An antibody Fv against a DUF1697 domain-containing protein from Zunongwangia

Target sequence: MKTYIAILKGINVGGHKKIMMADLRKMLCEISYIGEVNTYIQSGNIVFKASEENTDVLENLIQQKIADHYGFEVSTIVLSKENLSSIIDSNPYAEEEIKRLHCCFFKTDPILENRQKLETFDASPDAFTVGNSCMYICCATERYSKSNINNSVAEKILKIECTTRNWKTCTKLLEMLENL

Starting antibody: VH: EVKLHQSGAELVNPGASVKISCKAPGYSSKHIWIEWVKQRPGHGLEWIGEIILRSGLTNYNEKFKDKATFTADTSSNTAYMQLSSLTSDDSAVYYCAKLFFQYWGQGTTVTVSS VL: DIELTQSPSSMYASLGERVTITCKASQDVQEALNWFQQKPGKSPKTLIYHADQLMDGVPSRFSGSGSGQDYSLIISSLEFEDMGIYYCLQEFDFTPTFGGGTKLELK

The two are predicted to dock like this:
Amino acid sequence: MKTYIAILKGINVGGHKKIMMADLRKMLCEISYIGEVNTYIQSGNIVFKASEENTDVLENLIQQKIADHYGFEVSTIVLSKENLSSIIDSNPYAEEEIKRLHCCFFKTDPILENRQKLETFDASPDAFTVGNSCMYICCATERYSKSNINNSVAEKILKIECTTRNWKTCTKLLEMLENL
Amino acid sequence: EVKLHQSGAELVNPGASVKISCKAPGYSSKHIWIEWVKQRPGHGLEWIGEIILRSGLTNYNEKFKDKATFTADTSSNTAYMQLSSLTSDDSAVYYCAKLFFQYWGQGTTVTVSS
Amino acid sequence: DIELTQSPSSMYASLGERVTITCKASQDVQEALNWFQQKPGKSPKTLIYHADQLMDGVPSRFSGSGSGQDYSLIISSLEFEDMGIYYCLQEFDFTPTFGGGTKLELK
Repeated sequence: MKTYIAILKGINVGGHKKIMMADLRKMLCEISYIGEVNTYIQSGNIVFKASEENTDVLENLIQQKIADHYGFEVSTIVLSKENLSSIIDSNPYAEEEIKRLHCCFFKTDPILENRQKLETFDASPDAFTVGNSCMYICCATERYSKSNINNSVAEKILKIECTTRNWKTCTKLLEMLENL
Repeated sequence: EVKLHQSGAELVNPGASVKISCKAPGYSSKHIWIEWVKQRPGHGLEWIGEIILRSGLTNYNEKFKDKATFTADTSSNTAYMQLSSLTSDDSAVYYCAKLFFQYWGQGTTVTVSS
Repeated sequence: DIELTQSPSSMYASLGERVTITCKASQDVQEALNWFQQKPGKSPKTLIYHADQLMDGVPSRFSGSGSGQDYSLIISSLEFEDMGIYYCLQEFDFTPTFGGGTKLELK
């Protein structure tokens, strides 16, 4: 079995799409291709083993299981350990203060035109770099809520679903994967 | 077994500096956070900060950013914490920990004399 | 910084008794809440991570529960080796913080 992360979009926010992490872990273990499910915080960061190697299939299995159990849809991005490690190792802002750093993960590959539009977006004083299947953000301050570049901006320009996590969460997920 | 080994006890003068080491086993993952924690006699625990062994990325508790400096040597799987400008308030047991504080070092006692 | 308030600060309990220790956070810590035990002169030993997940090798009489701001550590049937000081820790935000501790002594 190989190891993966799943990141869930927009659960447990403002009393909406409420999912208890213990229920989530139990429910996902019922999927025949999935085992050893662990979670990190309530935003829906999942580390798991799976015998299925196609991440699109894993995304669909998880999304369908959640929809069947809870009655609402949750966009899910699945990355292999190798994919997450590559993303983390490629962050051009890795030496900046960690509280300023975020990663916006793309659910699908955007068309080139939309990627180019994002690459030219003026987010000053906040900085960002579009990477492979993600966007790295270095906020001018420690307050992501005040950043001119964020998940919503990426989604609007790229016309795809995106999910953003702070950099400490990203590194903690890789740590969990390497210890699984 | 995942064990952290810290350097030995230190008796130091006020105003001096001390450097504490925390060595992970040679087969441990180098992509982990090493946590540093202070415990004064009869008091609770305080988180000082953390460092990733592989990258050297640090995150300091604001309270300690002018007191502690973290470094790492990935070839020896060793993290270091240097404490500067020592005062009696720095006399404590210092621990390192890893993997979401799941494994702890044995502690290093620092005593700042008068 | 997120403050963690443990209750009680100390307690006596009998062998076989059910013991509950609580940890209240000043804000929602999203189940990023750990429990550990420390015996005199020893390093802390982690019992529970992420609110309710038991560390390997920790006896099943230990369990954790909670969400939001309110968390509990439960010992279902106290044993002699369970004496010590218990701490909670949150690692939800960028500055992990510890509770003040609960000293558990045998009656």

The site centres on a target helix bearing Lys168, Thr171, Lys172, Glu175 and Met176, with Ile98, Asp89 and the stretch from Thr39 to Gln42 around it. Antibody residues are always marked heavy or light, and unmarked residues belong to the target. Numbering runs sequentially along each chain. Every structure and outcome here reflects how a computational model sees the interface, and none comes from an experiment.

1. The first step changes heavy histidine 31 to phenylalanine, heavy isoleucine 34 to alanine and light proline 96 to asparagine. The histidine hydrogen-bonds to Glu178, the isoleucine has no lasting contact, and the proline grazes Lys168. Predicted affinity rises, and this design becomes the running best. Neither new heavy residue engages the target, but light Asn96 and the backbone of light Glu91 hydrogen-bond to Lys168, which loses its salt bridge to heavy Glu50. Neutral oxygen acceptors may suit this lysine, though no single substitution can be credited.

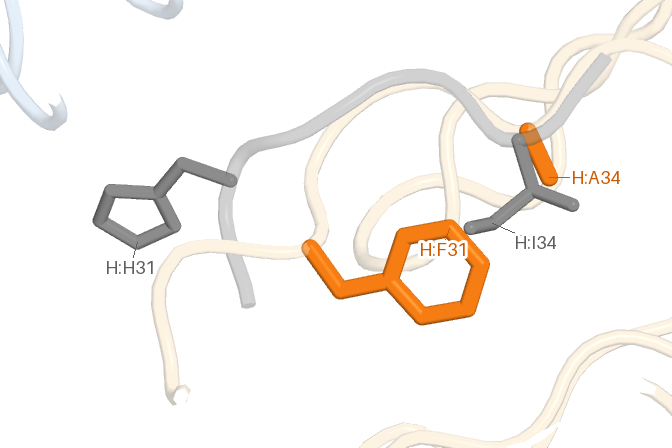
Heavy histidine 31 to phenylalanine and isoleucine 34 to alanine, with old side chains in gray overlaid on the new pose, new ones in orange, and no target residue (otherwise blue) near enough to draw. These views use one predicted model apiece and draw its polar contacts as dashes; some don't hold up in repeat predictions, and the text doesn't count them.

2. This step changes heavy phenylalanine 100 to aspartate and light aspartate 93 to tyrosine. The phenylalanine rests against Tyr40, Lys172 and Met176, while light Asp93 bonds to Lys168 through its backbone. Predicted binding is greatly reduced, and both substitutions are dropped. Light Tyr93 keeps the backbone bond. Heavy Asp100 pairs with Lys172 but lies close to Glu175, so repulsion and lost aromatic packing probably outweigh the new salt bridge.

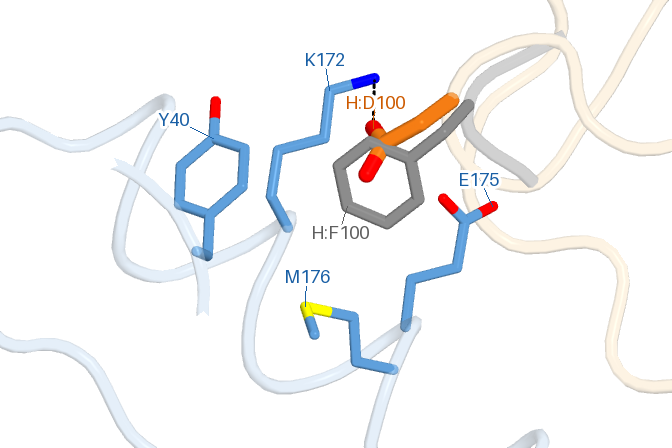
Heavy phenylalanine 100 to aspartate, with target Tyr40, Lys172, Glu175 and Met176.

3. Next come heavy glutamine 102 to arginine and light glutamate 91 to glycine. The glutamine makes no stable contact, and the glutamate's backbone bonds to Lys168. The design is expected to be a stronger binder and becomes the running best. Light Gly91 keeps that bond, and heavy Arg102 finds no partner. Light Glu31 and light His50 gain packing on Gln42 and Tyr40, while heavy Phe100 loses its contacts. These shifts do not clearly explain the gain.

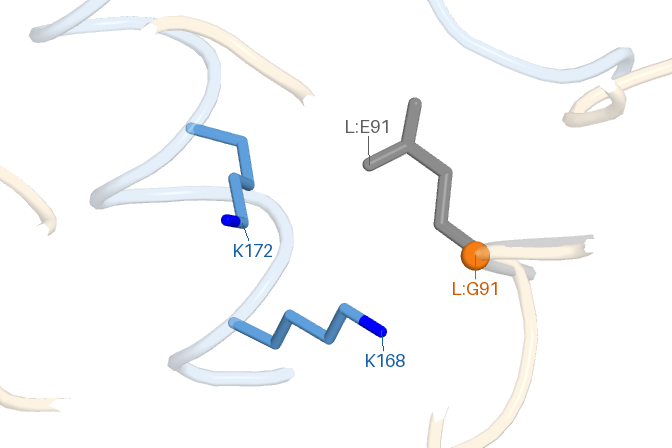
Light glutamate 91 to glycine, with target Lys168 and Lys172.

4. Three substitutions arrive together: heavy serine 55 to arginine, light glutamine 30 to tryptophan and light glutamine 53 to serine. Heavy Ser55 brushes Ala94 and Glu95, light Gln53 brushes Arg25, and light Gln30 lies against Gln42 and bonds to its backbone. Predicted affinity falls sharply, so the running best stands. Heavy Arg55 bonds to the backbone of Asp89, and light Trp30 covers Asn12, Gln42 and Ser43, with a backbone-to-backbone bond to Gln42. The added contacts leave the loss unexplained, though the bulkier residues may fit poorly.

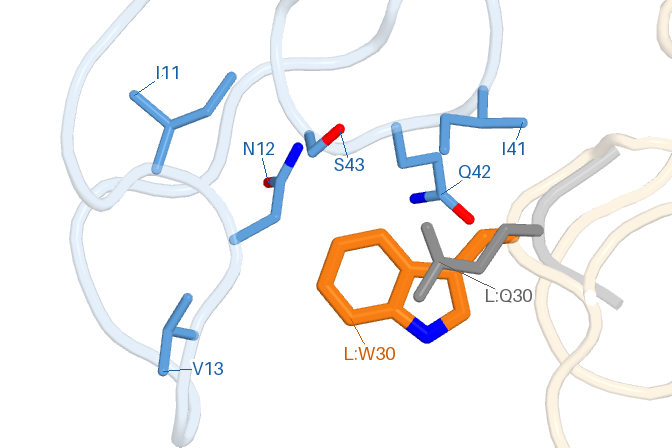
Light glutamine 30 to tryptophan, with target residues including Asn12, Ile41, Gln42 and Ser43.

5. The heavy chain takes glutamate 35 to aspartate, leucine 57 to arginine and leucine 99 to isoleucine. Heavy Glu35 forms a salt bridge with Lys172, and heavy Leu57 touches Ile98. Heavy Leu99 lies along Glu175, Met176 and Asn179, with a backbone bond to Glu175. A much weaker binder is expected, and the set is discarded. The model cannot place this antibody reliably, so new contacts are unknown. A shorter acid, a charge beside Ile98 or altered branching could each contribute.

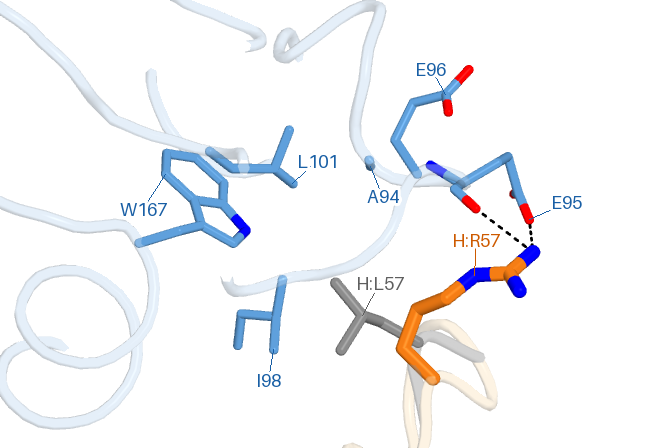
Heavy leucine 57 to arginine, with target residues including Ala94, Ile98, Leu101 and Trp167.

6. A single substitution, light glutamine 53 to asparagine, shortens a side chain that only just reaches Arg25. Predicted binding is essentially unchanged, and the running best is kept. The asparagine has no persistent contact, which suggests that the original touch contributes little.

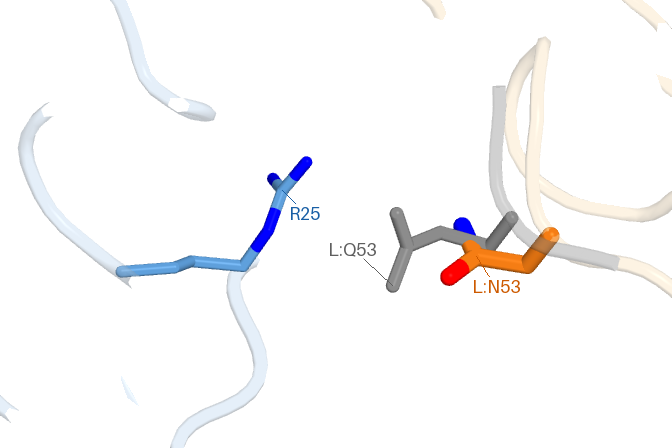
Light glutamine 53 to asparagine, with target Arg25.

7. Heavy leucine 99 to aspartate replaces the side chain lying along Glu175, Met176 and Asn179. Predicted affinity falls, and the leucine stays. The aspartate keeps the backbone bond and the Asn179 contact, but gives up packing on Glu175 and Met176 and puts its charge near Glu175. Lost nonpolar surface and repulsion are the likely costs.

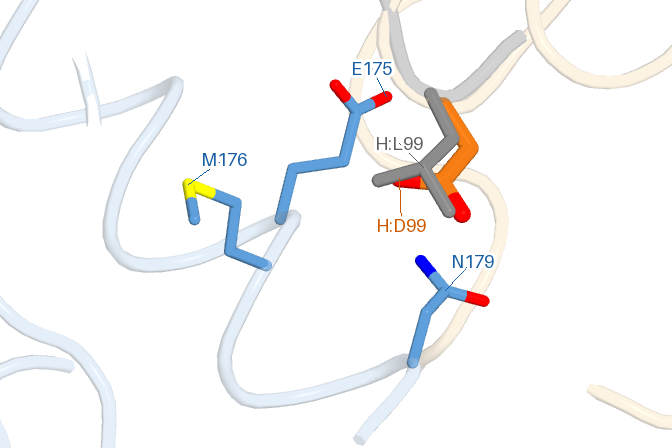
Heavy leucine 99 to aspartate, with target Glu175, Met176 and Asn179.

8. Heavy isoleucine 32 to threonine alters a residue that leans on Glu175. Predicted binding is reduced, and the substitution is set aside. The threonine keeps that contact and hydrogen-bonds to Glu178, which also gains a salt bridge from heavy Arg54. The contacts do not account for the decline; perhaps these polar pairs fail to repay the cost of shedding water.

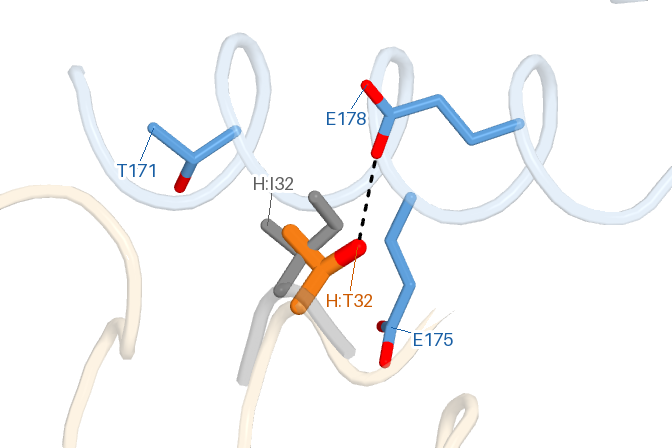
Heavy isoleucine 32 to threonine, with target Thr171, Glu175 and Glu178.

9. This step pairs heavy tryptophan 33 to tyrosine with heavy arginine 54 to serine. The tryptophan spans Ile98, Thr171, Lys172 and Glu175, hydrogen-bonding to Thr171 and, by its backbone, to Glu175. The arginine forms a salt bridge with Asp89. The result is expected to be a weaker binder and is not kept. Heavy Tyr33 retains the Thr171 bond but loses Ile98 and the backbone bond, while heavy Ser54 holds no contact. Either the smaller ring or the missing salt bridge could be responsible.

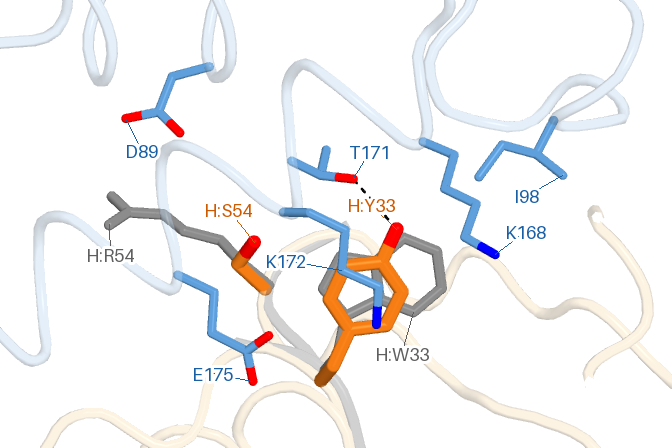
Heavy tryptophan 33 to tyrosine and arginine 54 to serine, with target residues including Asp89, Ile98, Thr171 and Glu175.

10. Heavy arginine 54 to glutamate and heavy leucine 99 to serine change the partner of Asp89 and the residue covering Glu175, Met176 and Asn179. Predicted affinity falls steeply, leaving the running best in place. Heavy Glu54 has no target partner. Heavy Ser99 keeps the backbone bond and adds a hydrogen bond to Asn179, but loses the packing. That new bond seems insufficient to offset the two losses.

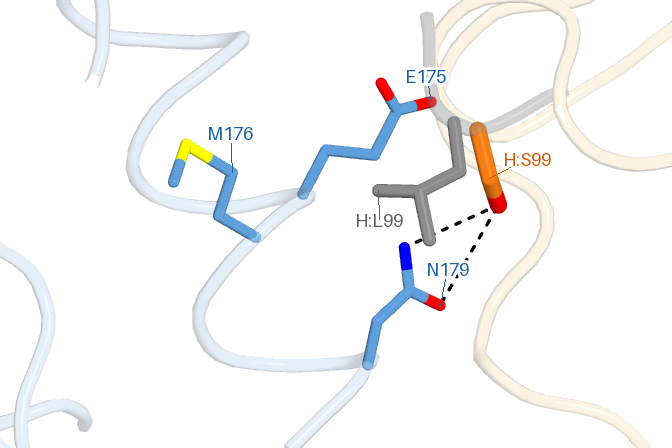
Heavy leucine 99 to serine, with target Glu175, Met176 and Asn179.

11. The substitutions are heavy serine 55 to alanine, heavy leucine 57 to isoleucine and light phenylalanine 94 to proline. The serine skims Ala94 and Glu95, the leucine meets Ile98, and the phenylalanine sits against Ile98, Lys99, Asn166 and Lys168. Predicted binding is greatly reduced, and none is carried forward. No dependable arrangement of the complex emerges. Losing the ring and constraining its loop with proline is a plausible cause, but the three effects cannot be separated.

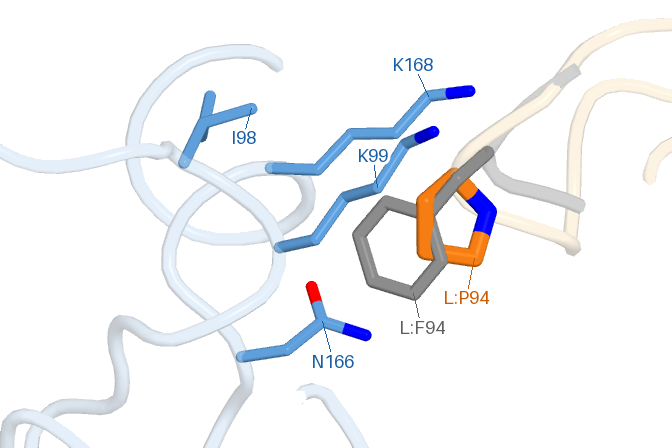
Light phenylalanine 94 to proline, with target Ile98, Lys99, Asn166 and Lys168.

12. Heavy leucine 99 to tyrosine and light glutamine 53 to serine revisit the packing on Glu175, Met176 and Asn179 and the faint contact with Arg25. Predicted binding is about the same, so the running best remains. Heavy Tyr99 reproduces the leucine's contacts, and light Ser53 makes none that last. Heavy position 99 apparently accepts another large side chain that preserves the packing. The light serine also now looks an unlikely cause of the loss in step 4.

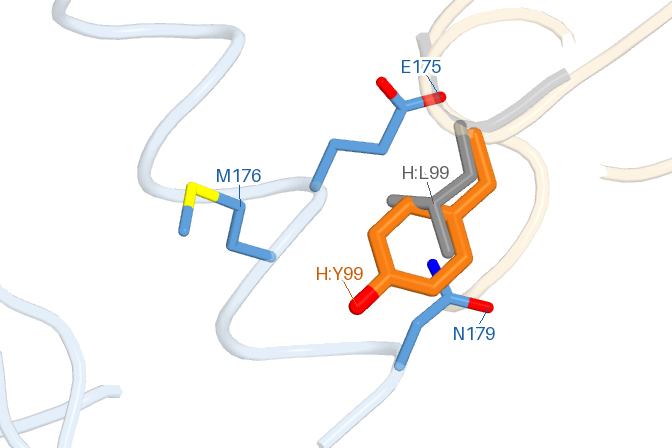
Heavy leucine 99 to tyrosine, with target Glu175, Met176 and Asn179.

13. Light aspartate 28 to leucine removes a charge in glancing contact with Gln42. Predicted affinity holds roughly level, and the substitution is not adopted. The leucine does not settle on the target, suggesting that this position is peripheral.

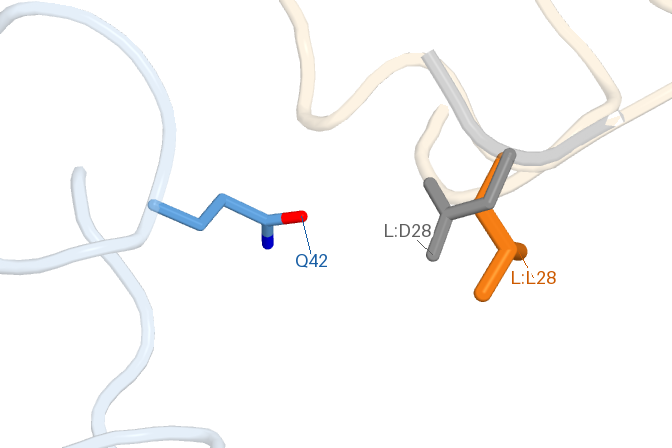
Light aspartate 28 to leucine, with target Gln42.

14. Heavy isoleucine 52 to phenylalanine enlarges a residue resting on Thr171. Predicted binding is improved, giving a new running best. The ring keeps Thr171 and reaches Ile88. Heavy Arg54 adds packing on Leu174 and a salt bridge with Glu178, although heavy Trp33 loses its backbone bond to Glu175. The gain belongs to this substitution alone and probably reflects fuller coverage of a nonpolar patch.

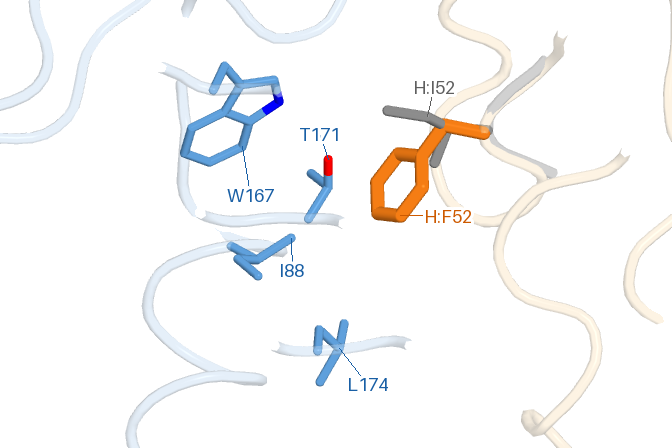
Heavy isoleucine 52 to phenylalanine, with target Ile88, Trp167, Thr171 and Leu174.

The best design overall combines the substitutions of steps 1, 3 and 14. Its interface is modelled with confidence, and it is expected to be a much stronger binder than the starting antibody.

Final antibody: VH: EVKLHQSGAELVNPGASVKISCKAPGYSSKFIWAEWVKQRPGHGLEWIGEIFLRSGLTNYNEKFKDKATFTADTSSNTAYMQLSSLTSDDSAVYYCAKLFFRYWGQGTTVTVSS VL: DIELTQSPSSMYASLGERVTITCKASQDVQEALNWFQQKPGKSPKTLIYHADQLMDGVPSRFSGSGSGQDYSLIISSLEFEDMGIYYCLQGFDFTNTFGGGTKLELK

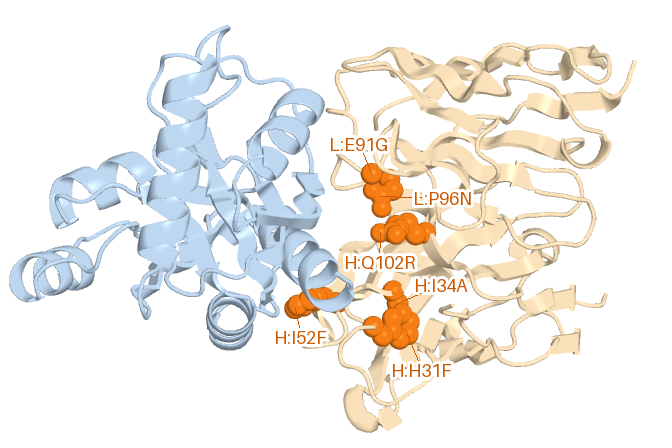
The whole final complex, with the target in pale blue, the antibody in pale orange and side chains that differ from the start as orange spheres.

For this target, the predictions favor large nonpolar or aromatic side chains around the central helix: phenylalanine at heavy 52 toward Ile88, isoleucine over threonine at heavy 32, and leucine or tyrosine at heavy 99. They also support keeping heavy Trp33, heavy Leu57, heavy Phe100, light Gln30 and light Phe94, although these are varied only in combination with other positions.

The favored design meets the target's charges with heavy Glu35 and heavy Glu50 at Lys172, heavy Arg54 at Asp89 and Glu178, and light Asp52 at Arg25. Light Asn96 and nearby backbone oxygens hold Lys168, while light positions 28 and 53 appear tolerant. The predictions disfavor acids beside Glu175 at heavy 99 or 100, and more broadly the exchange of a well-packed nonpolar side chain for an extra polar bond.